Interviewer: The starting design is a 65-residue minibinder against a HIT domain-containing protein from Methylomonas paludis. How does it sit?

Target sequence: MVILDVAPITAGHALVIPRLHEHSLSILWRDLSEKLEQVVSAVVTTLNNETGKAAIICEHGLGSEAKGHAGCVEHAHLHIIPFDYPLLSAFSHAGINFTQTDNLLDITKIPPTQQYLYLRDTDGLQYLAVQEKFPSQLVRRLVATQLGELYWSWRDYLDFSDKIGTKQRIIEGMKLFAHLNQNPVFMDDL

Starting binder: MKYRVYLYRFDDSYLIVVKDDDGNVQAFFAGSTDREEALNAAEFLRKVVNAPRVEVEPDFSFDLL

Structure prediction before any mutation:
């Protein structure tokens, strides 16, 4: 299912959420990788065709012991963020030790109690980091920093919407994805 | 265009659905796991799309699409 973010960091910021409650998308990467890639490709292609932008794809996989985090959605979700600049070096400066991967089955090798960060950068290259803990909302902060914006947290976008232009981003995102959300093929089995 | 905003439970979380007057889904939005945060987000979206109120519904079903 393709969902919009209520606090989009860029116009067209979308989420891919499975129908089943999971702490991470690891089951989907293992069992439904082809279908998940079809949904991701449809979103990225829509964004590129309509806006000319590339995208950042990111997941913060929560470990099975990560409960009660304030301000976090515990339902597994994949971020797709319209953005033209690579983020790999920004993640590295924030202390994230990515290893490049060409096989998303590497996610299934991560112990279920551990957190991970998955990144597909603007060049299409994929990365995985396994660490004990990750900063909350890190991808939001890194994108906002590169845009020169003062606000980046999910709650700030609601509280300061007039200063950020959150309403306009929401309206643009709705226009971009209305046809995908009315098409049964994209509401299928995730 | 006129919009309606719905708040549903979805598993252990909340889902916000924006429909047009004909009942066609225009967008889904992720809510929080916290009901008050989800209601605040739905009220924000109501204002963004100029809907008359947030319709609070029980559980989300894919049959609603």

Designer: The binder's third strand pairs with the target backbone at L4, through F28 and A30. Its helix lays A41, F44, L45 and V48 against a largely hydrophobic target surface including V6, L158 and I170, while its D11 loop reaches target H21. All structures and binding effects here are computed predictions, not experimental measurements.

Interviewer: What does N40D do, in the binder's helix?

Designer: N40 has no lasting target contact. The replacement is predicted to be helpful, and this variant becomes the current lead. D40 forms a salt bridge with target R155, while binder E37 loses its own. Position 40 may be the better place for a negative charge to meet that arginine.

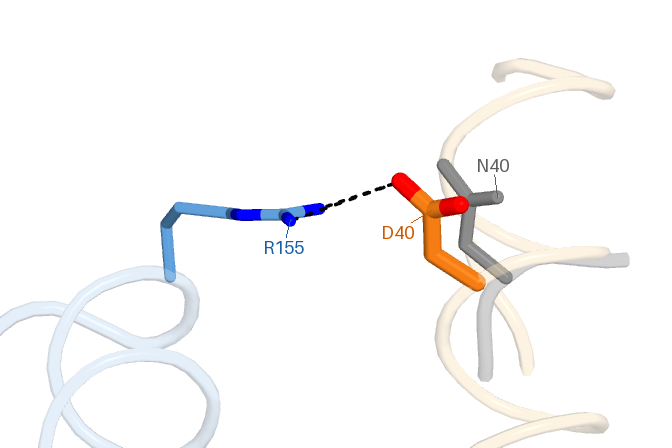
N40D beside target R155, with the old side chain gray, the new one orange and target residues blue. Dashes in these pictures mark polar contacts in a single prediction; only those that persist from model to model count as bonds in the text.

Interviewer: And I16F, in the second strand?

Designer: I16 only grazes target V6. The variant is predicted to bind far more weakly, so isoleucine stays. F16 finds no steady partner, the binder shifts, and its F10 and D11 lose contacts with target I17, H75 and H21. The bulkier ring probably disturbs how the sheet sits.

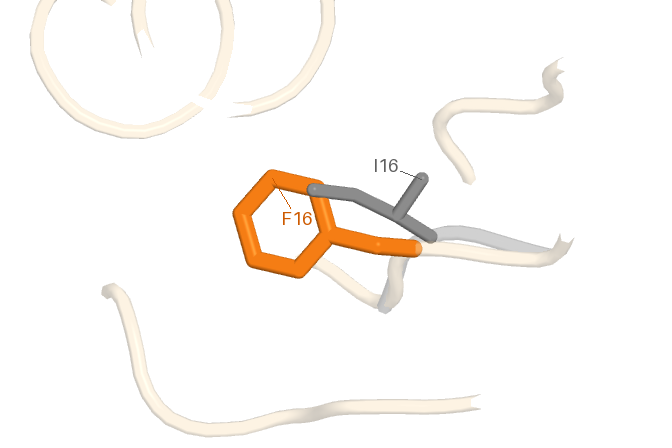
I16F, with the old binder laid onto the new pose.

Interviewer: What about the loop replacements D12R and T33S together?

Designer: D12 hydrogen-bonds to the backbone of target E74, close to its like charge, and T33 rests on target V73. The pair is computed to be favorable and joins the current lead. R12 lies against target H21, while S33 hydrogen-bonds to the target backbone at C72 and E74. Less repulsion and the added bonds could both contribute, but their effects cannot be separated.

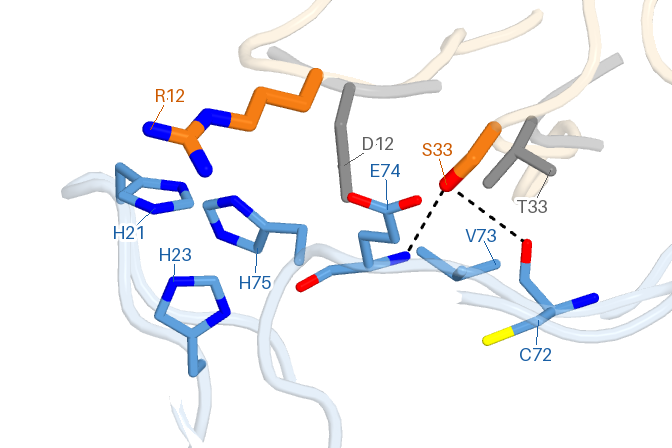
D12R and T33S with target H21, H23, C72, V73, E74 and H75.

Interviewer: How does L65P fare, at the binder's C-terminus?

Designer: L65 touches target M187. Proline is predicted to be harmless but brings no gain, so it is not kept. It has no regular target contact, which suggests that this tail interaction matters little.

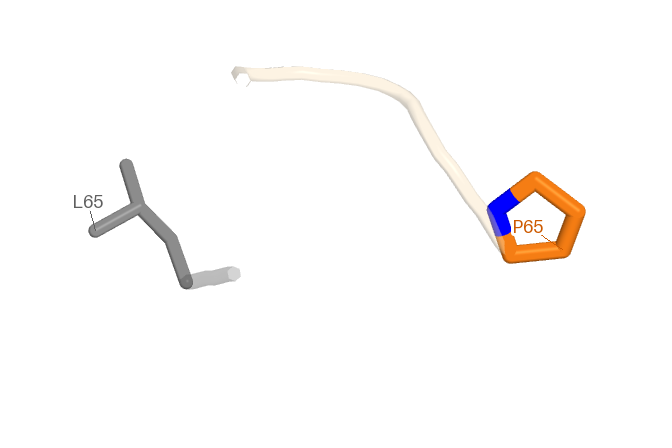
L65P, with the old binder superimposed on the new pose.

Interviewer: What happens with F28L and S32N, both in the third strand?

Designer: The F28 ring covers target M1 and I3, and S32 skims target G71 and C72. Predicted binding is about the same, and neither is adopted. L28 retains I3 and the backbone pairing, while N32 reaches target W154. The ring seems dispensable, although the replacements could offset each other.

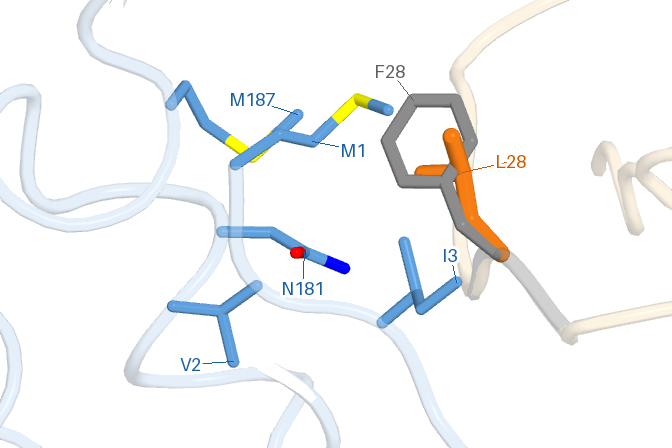
F28L among target M1, V2, I3, N181 and M187.

Interviewer: And L15Y, in the second strand?

Designer: L15 sits against target I3. The change is computed to be neutral, leaving the current lead as it is. Y15 keeps I3 and adds target V73, but binder F10 and V48 lose some packing. Those gains and losses may cancel.

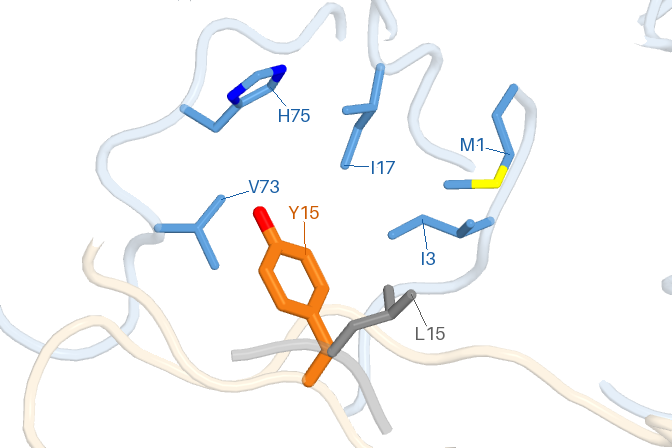
L15Y with target M1, I3, I17, V73 and H75.

Interviewer: What does F28V do on its own?

Designer: F28 again starts against target M1 and I3. This variant is predicted to bind more tightly and becomes the current lead. V28 preserves I3 and the L4 pairing, both it and binder A27 meet target F177, and binder F60 picks up M1. Valine is compact and favors strands, which may let the surfaces settle together. That could explain the contrast with leucine, though that variant also carries S32N.

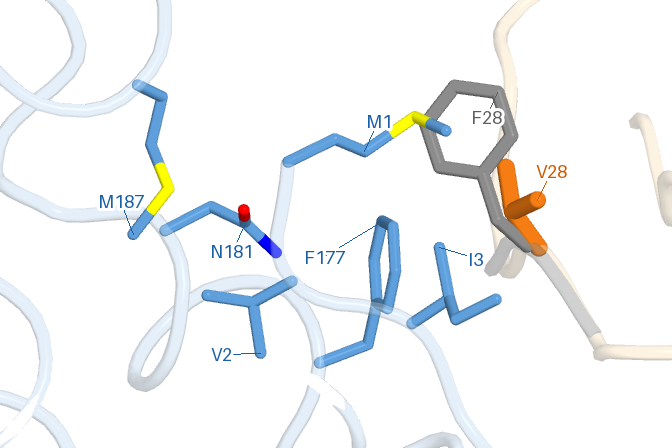
F28V with target M1, V2, I3, F177, N181 and M187.

Interviewer: How about V25L, in the loop before that strand?

Designer: V25 just brushes target F177. Leucine is predicted to be harmful and is dropped. It makes fuller contact with F177, while binder F29 loses target D5. The contacts offer no clear explanation, but extra hydrophobic packing is evidently no guarantee of a gain.

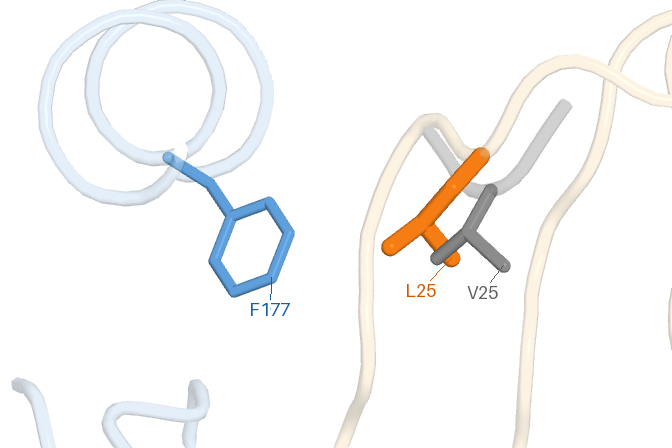
V25L beside target F177.

Interviewer: What about V48T, in the helix?

Designer: V48 leans on target K167 and I170. The replacement is predicted to be harmless, though it is not carried forward. T48 holds both contacts and adds target I171, while binder V28 loses target F177. Threonine has nearly the shape of valine, which may be enough here.

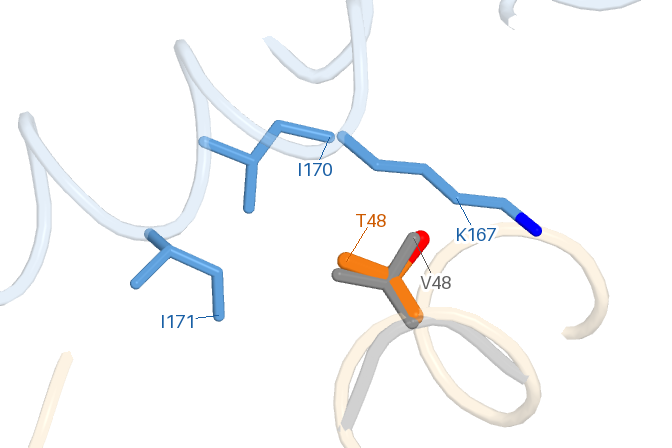
V48T against target K167, I170 and I171.

Interviewer: And F10N, in the first strand?

Designer: In the current lead, F10 nestles against target I17 and H75. Asparagine is computed to be unfavorable, so the ring stays. N10 hardly reaches H75, and nearby binder D11 and S13 lose hydrogen bonds to the target. A small polar side chain probably cannot fill this patch or support the adjoining loop.

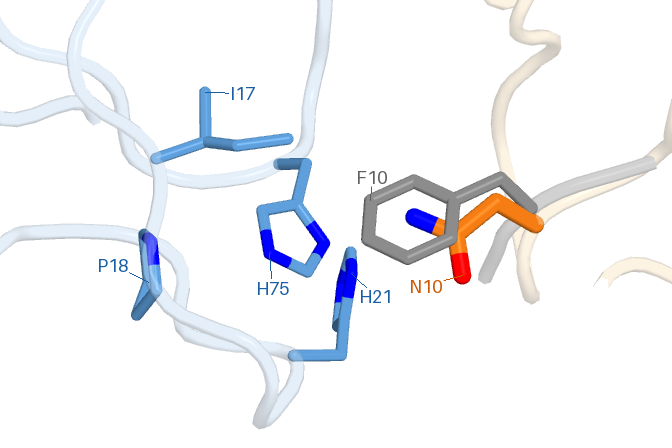
F10N with target I17, P18, H21 and H75.

Interviewer: What does L45Y do, in the helix?

Designer: L45 lies across target V6 and I170. The variant is predicted to bind much more weakly and is set aside. Y45 still touches both and even hydrogen-bonds to the V6 backbone, but binder A41 loses V6 and binder F29 loses target D5. The larger ring likely crowds the site at a cost that the hydrogen bond cannot repay.

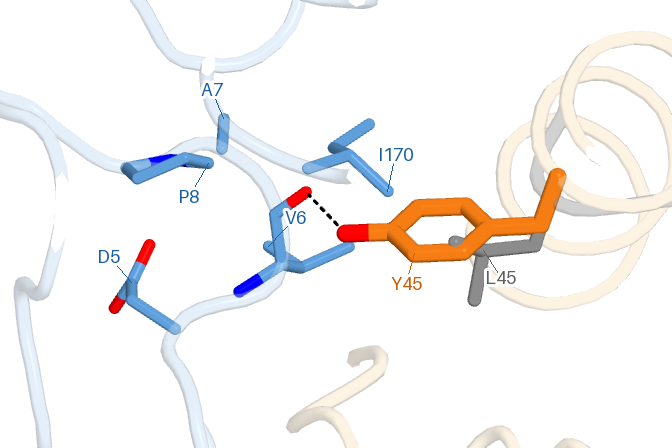
L45Y with target D5, V6, A7, P8 and I170.

Interviewer: How do R12Y in the loop and F44W in the helix fare together?

Designer: R12 hydrogen-bonds to the backbone of target E74, and F44 sits among target L158, S161, T166 and I170. The pair is predicted to be harmful, and neither stays. Y12 touches target H21 and E74 without that hydrogen bond. W44 keeps the old partners, adds target K167 and hydrogen-bonds to S161. Losing the positive charge near E74 or adding bulk to the helix could each be responsible.

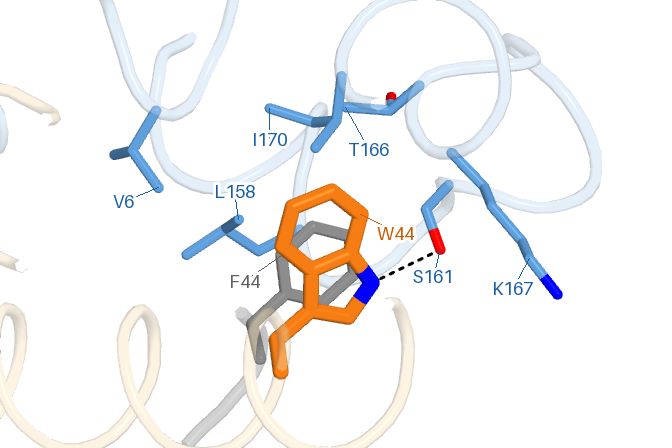
F44W among target V6, L158, S161, T166, K167 and I170.

Interviewer: What about L45G?

Designer: This removes the side chain spanning target V6 and I170. It is computed to be unfavorable, so leucine remains. G45 has no stable target contact, although binder I16 now meets V6. Glycine probably leaves a gap and loosens the helix. Taken with tyrosine, it suggests a site suited to a medium-sized hydrophobic residue.

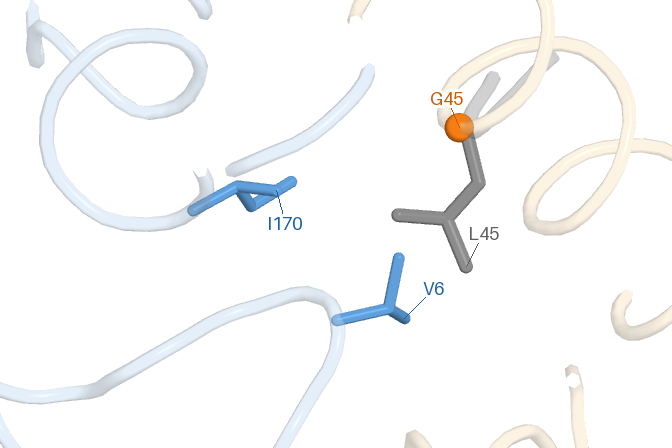
L45G beside target V6 and I170.

Interviewer: And Q26E with G31Q, in the third strand?

Designer: Both old residues make only glancing contacts, Q26 with target M174 and F177, and G31 with target G71, V73 and W154. The combination is predicted to be very harmful and is discarded. The new side chains also touch only lightly, while binder S13 loses V73 and binder V28 loses F177. Glutamine may be too large at 31, or the negative charge unwelcome at 26, but this variant cannot distinguish them.

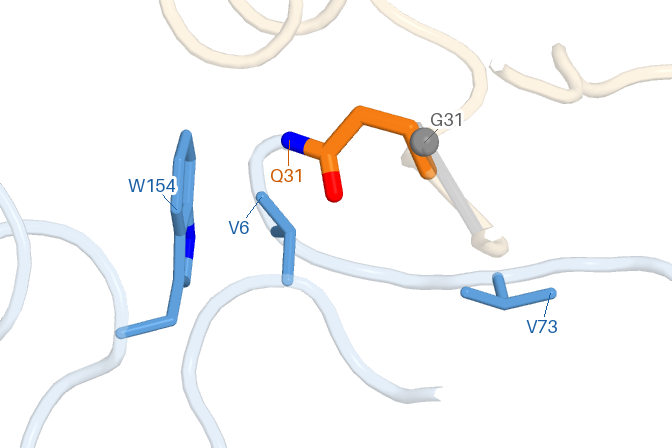
G31Q with target V6, V73 and W154.

Interviewer: What does A27G do, in the same strand?

Designer: A27 rests on target F177. Computed binding is essentially unchanged, and the current lead keeps alanine. G27 only skims target L4 and F177, while binder V25 closes onto F177, perhaps making up for the missing methyl group.

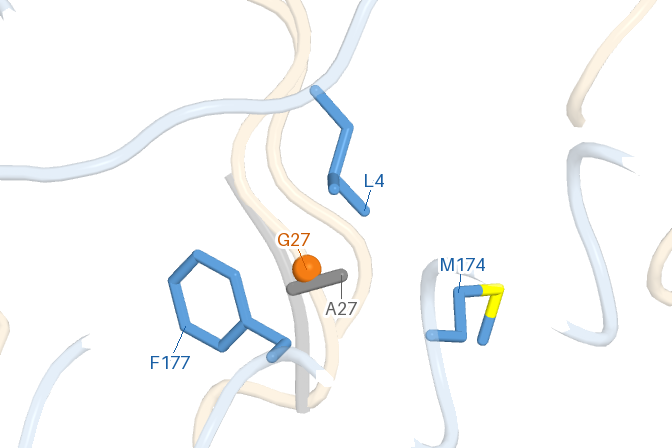
A27G near target L4, M174 and F177.

Interviewer: How about Q26R with G31A?

Designer: Q26 and G31 start with the same faint contacts, around target M174 and W154 respectively. This pair is predicted to be harmless, with no gain to carry forward. R26 remains at the fringe, the A31 backbone hydrogen-bonds to W154, and binder A30 pairs with target V6, while binder S13 loses contacts. The contrast with Q26E and G31Q could reflect either smaller size at 31 or the opposite charge at 26.

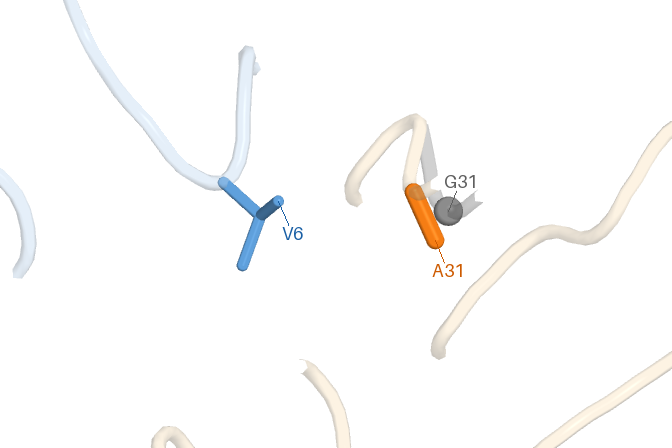
G31A beside target V6.

Interviewer: And N24R in the loop, with A30G in the third strand?

Designer: N24 has no persistent target contact, and A30 pairs with the backbone of target L4. The variant is predicted to bind more weakly and is not adopted. R24 finds no partner and G30 keeps the pairing, while contacts elsewhere rearrange. Glycine may make the strand too flexible, though an effect of the arginine cannot be excluded.

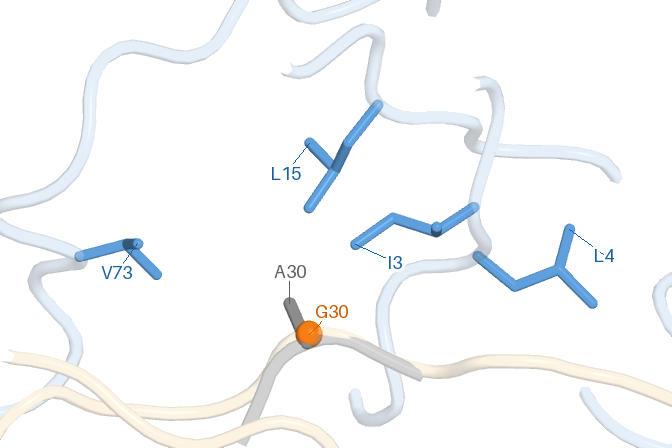
A30G with target I3, L4, L15 and V73.

Interviewer: Which design comes out best overall?

Designer: The one carrying D12R, F28V, T33S and N40D. It is predicted to bind far more tightly than the start, and its interface is modelled with confidence.

Its sequence is: MKYRVYLYRFDRSYLIVVKDDDGNVQAVFAGSSDREEALDAAEFLRKVVNAPRVEVEPDFSFDLL

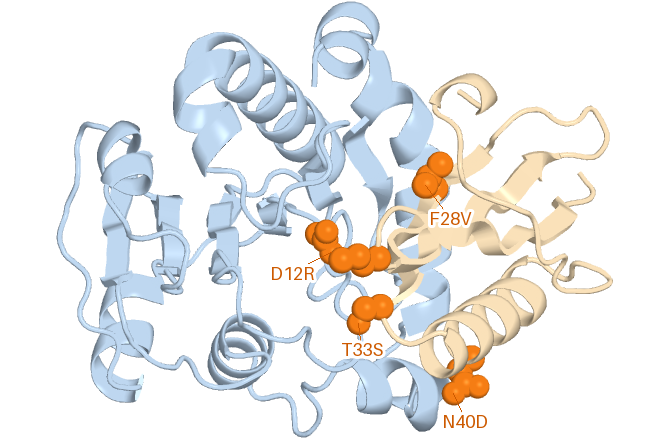
The whole final complex, with the target pale blue, the binder pale orange and side chains that differ from the start as orange spheres.

Interviewer: So what does this target want from a binder?

Designer: The predictions favor a strand paired with target L4 through binder positions 28 and 30, with a compact valine at 28 and with F29 against target I170 and M174. Alongside it, they favor a hydrophobic helix face, with leucine at 45 on target V6 and I170, flanked by F44 and a valine-shaped residue at 48. Target I17 and H75 appear to prefer a large hydrophobic side chain at binder position 10.

Around that core, the predictions favor matching polar groups: an aspartate at binder 40 facing target R155, and binder R12 and S33, taken together, beside the target loop from C72 to E74. Binder positions 15, 27 and 65 tolerate the replacements tried.

They argue most strongly against aromatic bulk at binder 16 or 45 and against Q26E combined with G31Q. They also disfavor glycine at 45, asparagine at 10, leucine at 25, and the pairs R12Y with F44W and N24R with A30G. In these predictions, a side chain that fits its space and preserves its neighbors' contacts tends to do better than one that simply reaches more of the target.